The target was a DUF2625 domain-containing protein from Campylobacter.

Target sequence: MKTLNELVNLEEPGWRLVKEWAAEAKNHFEILPRDERLAGEELVALQISTRSPMGAVVYESGGVLFYRGFVRLLGSGCDRMRRGLAGWNAKMMPDLPMQGWPYLIVADDVVGGVFAINDGGLGENAGVIYYLAPDTLEWEDTQLSYSDFVCWLFCGNVAKFYEPYFFEGWQDAVAKLGCDETFSFYPFSWSKEAQDMGVGALSQKAVSADESYRLMIEFVAKLGS

Starting minibinder sequence: NELEELQAEFEGLSTTIYDNAEDKNVPGTVESVSIDPDGEFFIVEVTLDEDGYAVDFFLTRDRIQKAPDGKAVLLKDDADRPEAQ

Predicted starting complex, target first:
Amino acid sequence: MKTLNELVNLEEPGWRLVKEWAAEAKNHFEILPRDERLAGEELVALQISTRSPMGAVVYESGGVLFYRGFVRLLGSGCDRMRRGLAGWNAKMMPDLPMQGWPYLIVADDVVGGVFAINDGGLGENAGVIYYLAPDTLEWEDTQLSYSDFVCWLFCGNVAKFYEPYFFEGWQDAVAKLGCDETFSFYPFSWSKEAQDMGVGALSQKAVSADESYRLMIEFVAKLGS
Amino acid sequence: NELEELQAEFEGLSTTIYDNAEDKNVPGTVESVSIDPDGEFFIVEVTLDEDGYAVDFFLTRDRIQKAPDGKAVLLKDDADRPEAQ
Repeated sequence: MKTLNELVNLEEPGWRLVKEWAAEAKNHFEILPRDERLAGEELVALQISTRSPMGAVVYESGGVLFYRGFVRLLGSGCDRMRRGLAGWNAKMMPDLPMQGWPYLIVADDVVGGVFAINDGGLGENAGVIYYLAPDTLEWEDTQLSYSDFVCWLFCGNVAKFYEPYFFEGWQDAVAKLGCDETFSFYPFSWSKEAQDMGVGALSQKAVSADESYRLMIEFVAKLGS
Repeated sequence: NELEELQAEFEGLSTTIYDNAEDKNVPGTVESVSIDPDGEFFIVEVTLDEDGYAVDFFLTRDRIQKAPDGKAVLLKDDADRPEAQ
């Protein structure tokens, strides 16, 4: 187990890459303030160096909001987003030790989607980001590394990726949504009725990210059999 | 120092930023100016006037300017970006 001082790299910090992406960003973003204690605890729990972009995001931020808060990248947690990377994954997979996690959740979005690094449980490509699509309940291989994914959140065409999910008034609705909340849709976005109607015609209400994840994973298990 | 001068001059000023989610320029207010630990970028946080949403900008000093009307100008993209005529 490396100590916090051994994990924090001041000579070649991965935060340098994150700052370069932020300087070139095409998408709106907000870097949430870190809580120094949580940042240290989360970094030590993960055993990742701040030389990596992931270690840098966890150590330097409470999380990062992208595209007016539509996508939430997990950092170490703070008052506005009380989910740290290590703590959230442990809460979502409470029956597994970290070494047994089939994936690592790194972000989610307001429409119920989940971004996770595959560690063998999601498909053939280990170490890349998969997206749990709320309208299909399938894990989709994005072919992106964590670094490519974060760069895409800053600089990529995020709007095009989410085009099928935008509902009327979403900007105002998302502005009122907490960073630990997501929208639940009726009918459910994976249902035949919802797919026939389109997300823009569905009603929505805010639910906790905890409830959203647990329900989706339950349906993945039931419907994928 | 330079950070303190920027904070005194720019915090509280009105600005206009491009909002790609709305595909239009929107009014905002400079909420804060800070500096990253190695001093390469100033971090300018703007609160959008309509809904209070915060947006961060990582800018070198030359991209933080004041217009004659007293508004802040945050040069996110180079000035040669095409606008329709």

Every structure and every effect on binding described here was computed, not measured.

The first mutant, E45Q, merited a look because it improved predicted binding. On the binder's third strand, E45 had placed a negative charge near target E30. Glutamine, similar in size but neutral, only grazed that residue, so the gain probably came from relieving repulsion. Binder D51 also gained contact with target A175. This mutant became the reference, the design to beat.

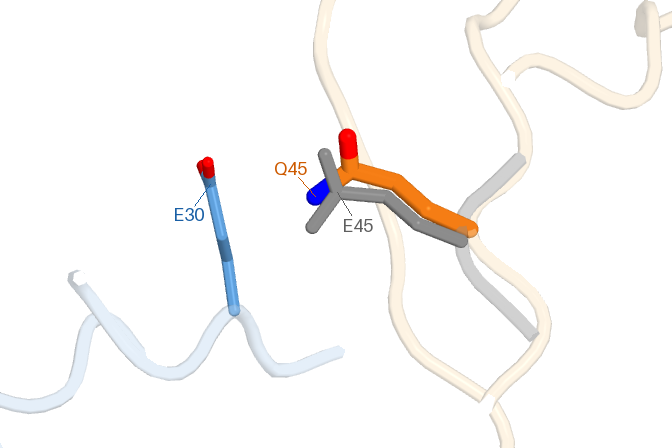
E45Q beside target E30, with the old side chain gray, the new one orange and target residues blue. In every panel, a dashed line is a polar contact in that particular model; the text follows the consensus of the predictions, so the two can differ.

By the calculation, A21Y with Q45D appeared to compromise binding severely. The small loop residue A21 had nestled against target Y67, R68 and W170. Tyrosine kept those contacts and hydrogen-bonded to target Q171, but other contacts disappeared, including binder Y18's backbone hydrogen bond to target H28. D45 restored a negative charge and had no stable partner. Either substitution could have been responsible, and neither was kept.

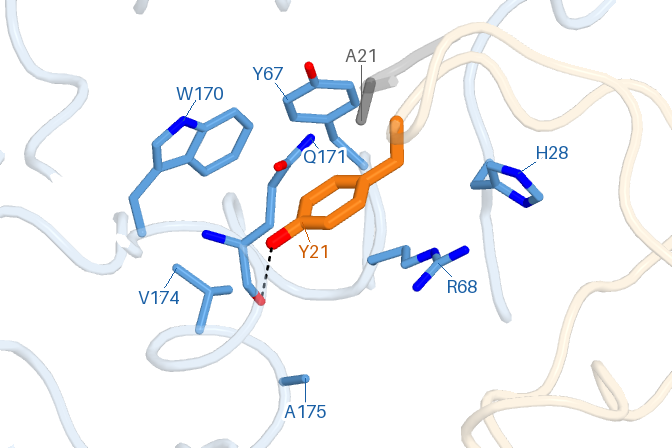
A21Y among target H28, Y67, R68, W170 and Q171.

Once F41P and L48V were introduced, the binder was predicted to hold the target far more loosely. Loop residue F41 had rested on target helix residues K19 and A23, while L48, on the third strand, had brushed target R68. The mutant could not be placed reliably on the target, so its contacts offered no explanation. The reference stood.

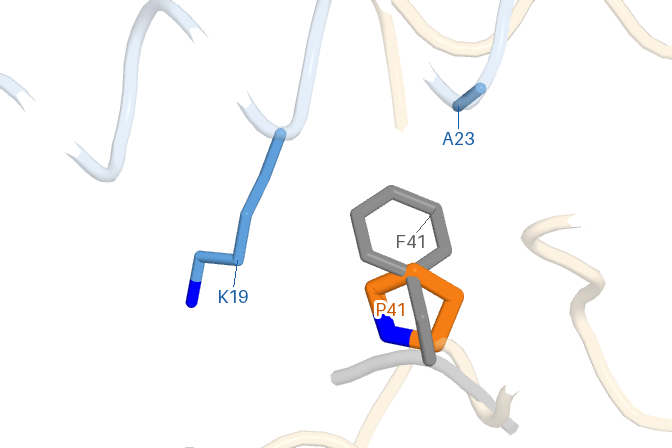
F41P overlaid on the reference pose, near target K19 and A23.

D56Q with F58W deserved attention because it strengthened predicted binding. Both positions lay on the binder's fourth strand. Q56 preserved the hydrogen bonds to the backbone of target F29 and I31 and added packing against I31. W58 met the same target residues as phenylalanine had (K19, A22, A23, F29 and I31), and its larger ring may have covered this mostly nonpolar patch more fully, although binder F41 lost touch with target K19. The two effects could not be separated, and both substitutions entered the reference.

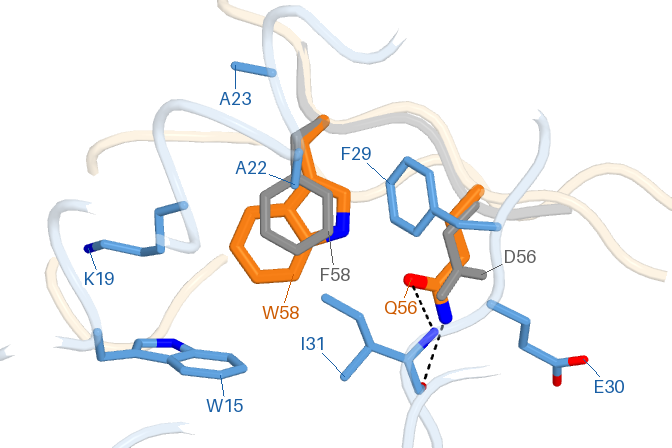
D56Q and F58W against target K19, A22, A23, F29, E30 and I31.

In the model, E50D with Y53S appeared to boost binding. Loop residue E50 had lacked a lasting partner, whereas the shorter D50 formed a salt bridge with target R68. On the fourth strand, S53 still touched R68 but gave up tyrosine's hydrogen bonds to the backbone of target R68 and G69. Removing the ring may have let the acid approach the arginine. Binder N20 also gained a hydrogen bond to target Y67. Both substitutions were carried forward.

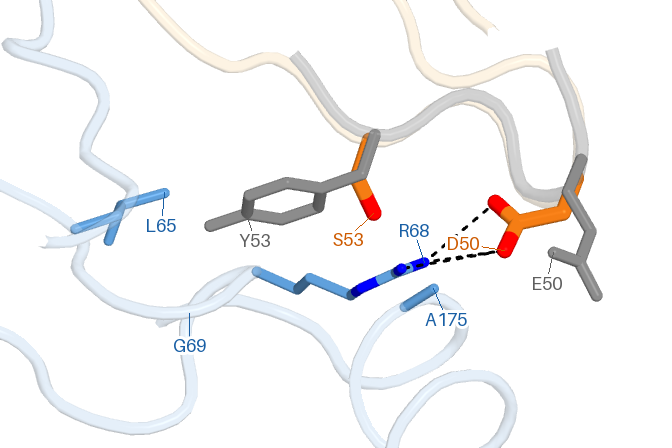
E50D and Y53S near target L65, R68, G69 and A175.

With N20P in place, the binder was expected to bind much as before. In its loop, N20 had hydrogen-bonded to target N27, Y67 and the backbone of K26. Proline kept only the packing on Y67, while binder A21 picked up target F166. Exposed hydrogen bonds compete with water, which may be why these seemed dispensable. The reference kept N20.

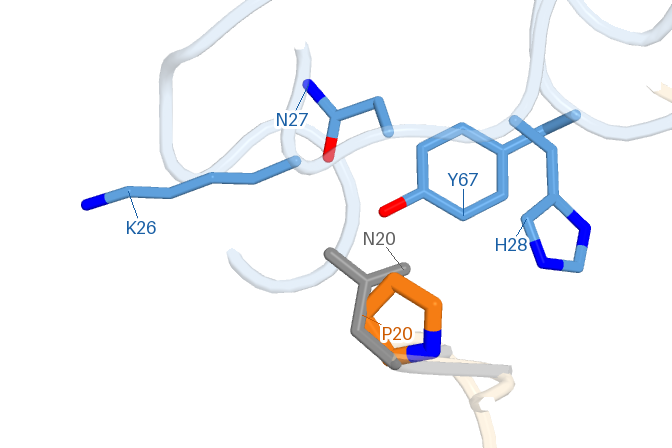
N20P beside target K26, N27, H28 and Y67.

N20P with D51Y was worth noting because it hardly moved predicted binding. P20 lay against target H28 and Y67. Loop position 51 traded its salt bridge with target R68 for packing on target R68, Q171 and D172, and binder D50 lost its bridge too. The aromatic surface may have offset the lost charge pairs. Neither substitution was retained.

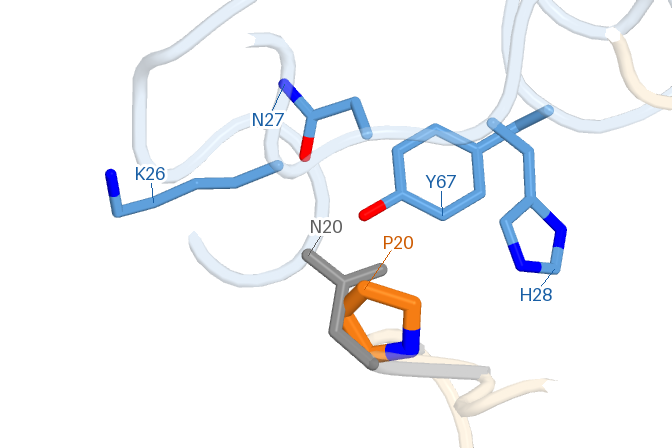
N20P with target K26, N27, H28 and Y67.

According to the prediction, S53W appeared to weaken binding greatly. Tryptophan reached beyond target R68 to G69 and A175, and binder Q45 gained a hydrogen bond to target E30. However, binder D50 lost its bridge to R68, and binder N20 lost contact with target Y67. The bulky ring probably disturbed its neighbours, outweighing its added contacts. Serine stayed.

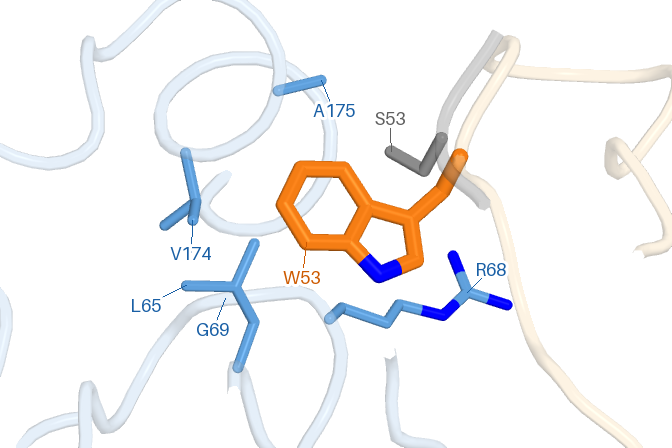
S53W among target L65, R68, G69, V174 and A175.

Once A21I and W58A were made, predicted binding fell sharply. Isoleucine put a branched side chain where alanine had met target Y67 and W170, and A58 removed the large ring from the patch around target F29. Both were plausible causes, but no trustworthy complex emerged to distinguish them. The pair was dropped.

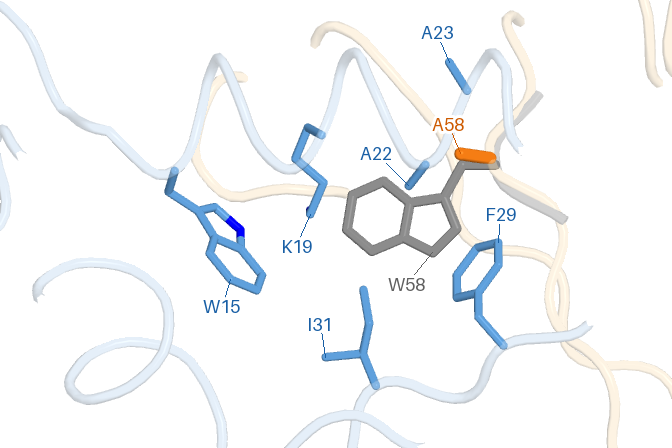
W58A facing target W15, K19, A22, A23, F29 and I31.

D19T with L48Q merited a look because it badly impaired predicted binding. On the first strand, T19 still leaned on target H28 but could not replace aspartate's salt bridge to target R68. Q48 only skimmed those two residues. Binder D50's bridge also vanished, as did hydrogen bonds from binder Y18 and E22 to target H28 and Q171, suggesting a wider loosening. The reference was unchanged.

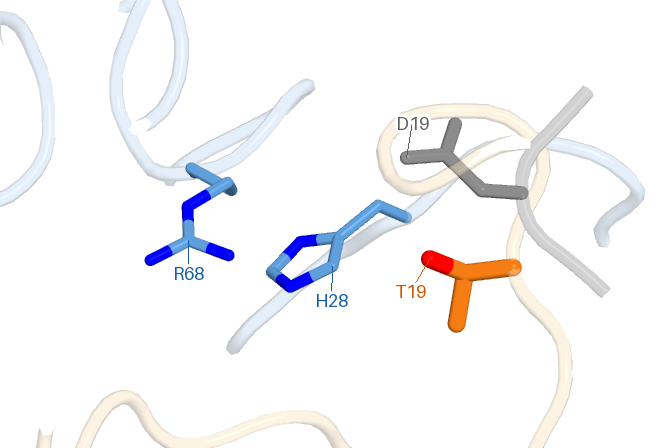
D19T beside target H28 and R68.

By the calculation, N1S with N20P appeared neutral. The binder's first residue made no persistent target contact in either form, and P20 again gave up hydrogen bonds while resting on target H28 and Y67. Neither was carried forward.

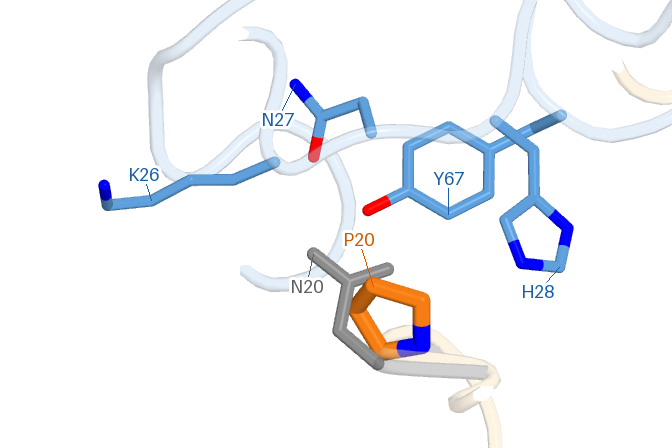
N20P near target K26, N27, H28 and Y67.

With W58L in place, the binder was predicted to bind much more weakly. Leucine still touched target K19, A22, A23 and F29, but both it and binder Q56 lost their packing on target I31. This single substitution suggested that being hydrophobic was not enough here, and that the patch favored a broad ring able to span it. Tryptophan remained.

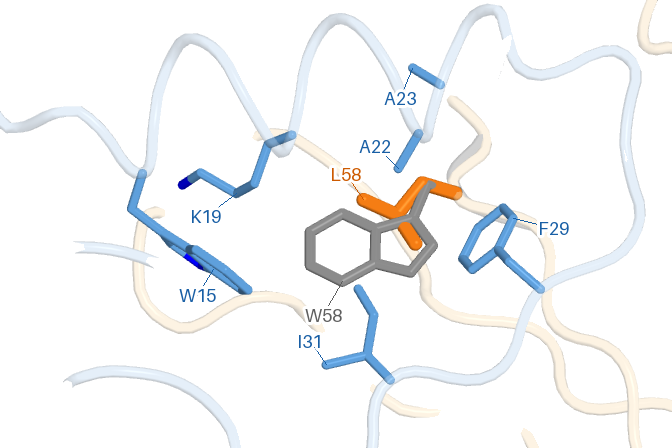
W58L against target W15, K19, A22, A23, F29 and I31.

N20P with I35L deserved attention because it left predicted binding about level. Position 35, on the second strand, had no regular target partner before or after. P20 sat against target Y67, and binder A21 again reached target F166. The reference was retained.

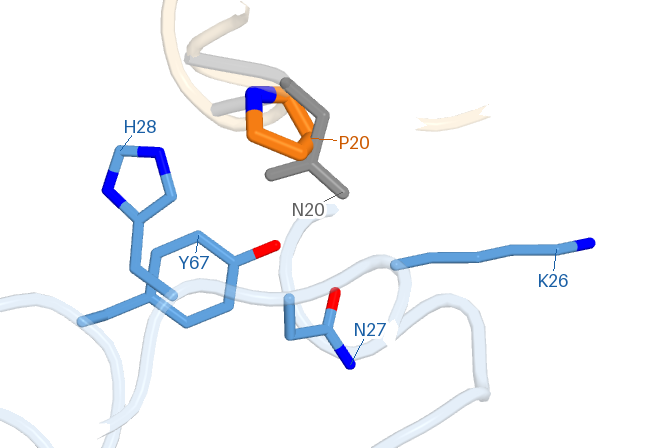
N20P alongside target K26, N27, H28 and Y67.

In the model, S53E with W58D appeared to damage binding severely. S53 had touched target R68, and W58 had covered the patch around target F29 and I31. A small, charged aspartate would be expected to suit that nonpolar surface poorly, but the mutant's placement was too uncertain to confirm this or to judge E53. Both were discarded.

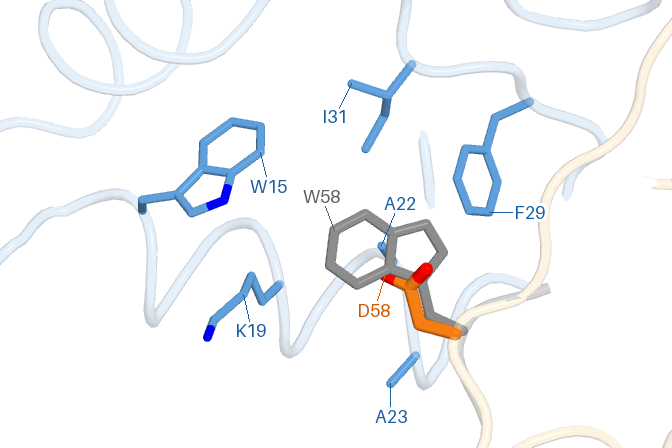
W58D overlaid on the reference pose, near target K19, A22, A23, F29 and I31.

Once D19K and A21V were introduced, computed binding was far looser. Lysine replaced the salt bridge to target R68 with two positive charges close together, a likely penalty. V21 kept target Y67 but lost W170, and binder N20, between the two substitutions, lost its hydrogen bonds to the target. The blame could not be divided, and neither was kept.

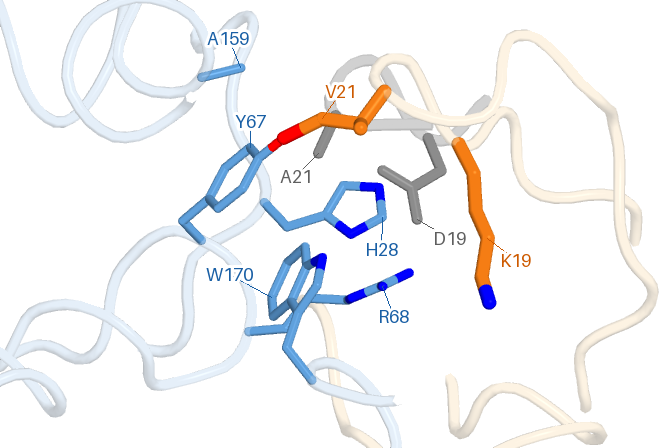
D19K and A21V among target H28, Y67, R68 and W170.

I17V with N20P was worth noting because it scarcely changed predicted binding. On the first strand, V17 settled against target H28, which isoleucine had only grazed. P20 again shed asparagine's hydrogen bonds, while binder A21 and L48 gained packing on target F166 and R68, respectively. Gains and losses may have balanced, and the reference stood.

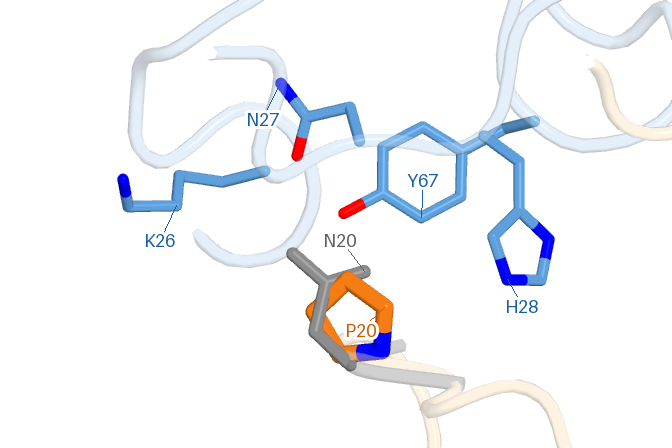
N20P next to target K26, N27, H28 and Y67.

According to the prediction, S53F with Q56D appeared to compromise binding heavily. F53 lay against target R68 and G69 and, as with tryptophan there, binder D50 lost its salt bridge. D56 kept the hydrogen bonds to the target's backbone but lost packing on target I31 and returned an acid to the vicinity of target E30. Either could have mattered, and both were set aside.

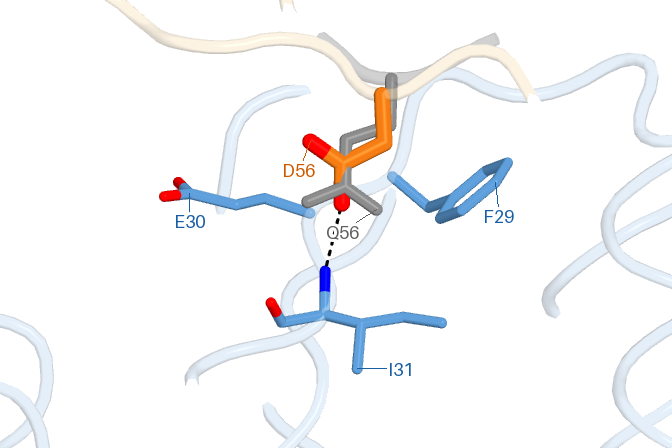
Q56D beside target F29, E30 and I31.

The best design therefore carried E45Q, E50D, Y53S, D56Q and F58W. It was predicted to bind far better than the starting design, with a confidently modelled interface.

Final sequence: NELEELQAEFEGLSTTIYDNAEDKNVPGTVESVSIDPDGEFFIVQVTLDDDGSAVQFWLTRDRIQKAPDGKAVLLKDDADRPEAQ

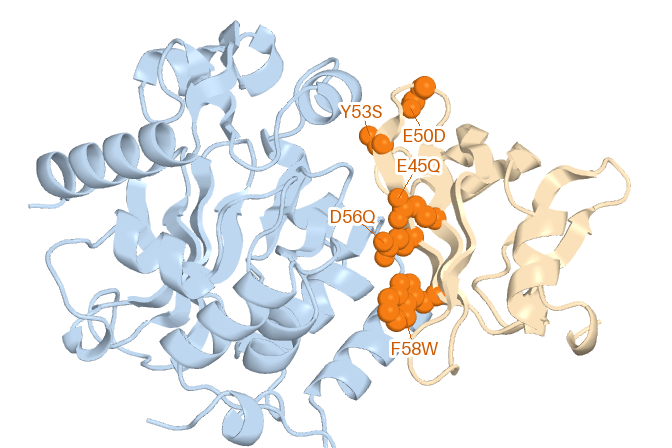
The final complex, with the target pale blue, the binder pale orange and the substituted side chains as orange spheres.

Overall, the predictions favored a binder whose fourth strand paired with target F29 through the backbone of position 56 and laid a large aromatic, W58, across target K19, A22, A23, F29 and I31. Near target E30 they favored neutral glutamine over an acid, clearly at binder position 45 and less certainly at 56, which never changed alone. Around target R68, the preferred arrangement was binder D19, D50 and D51 beside a small S53, although one mutant lost the bridges from 50 and 51 without evident cost. Binder D36 and D38 paired with target K19 but were never varied, and position 20 accepted asparagine or proline.

The predictions argued most directly against leucine at binder position 58 and tryptophan at 53. On the weaker evidence of paired substitutions, they also discouraged putting alanine or aspartate at 58, removing or reversing the charge of D19, enlarging A21, and combining F41P with L48V.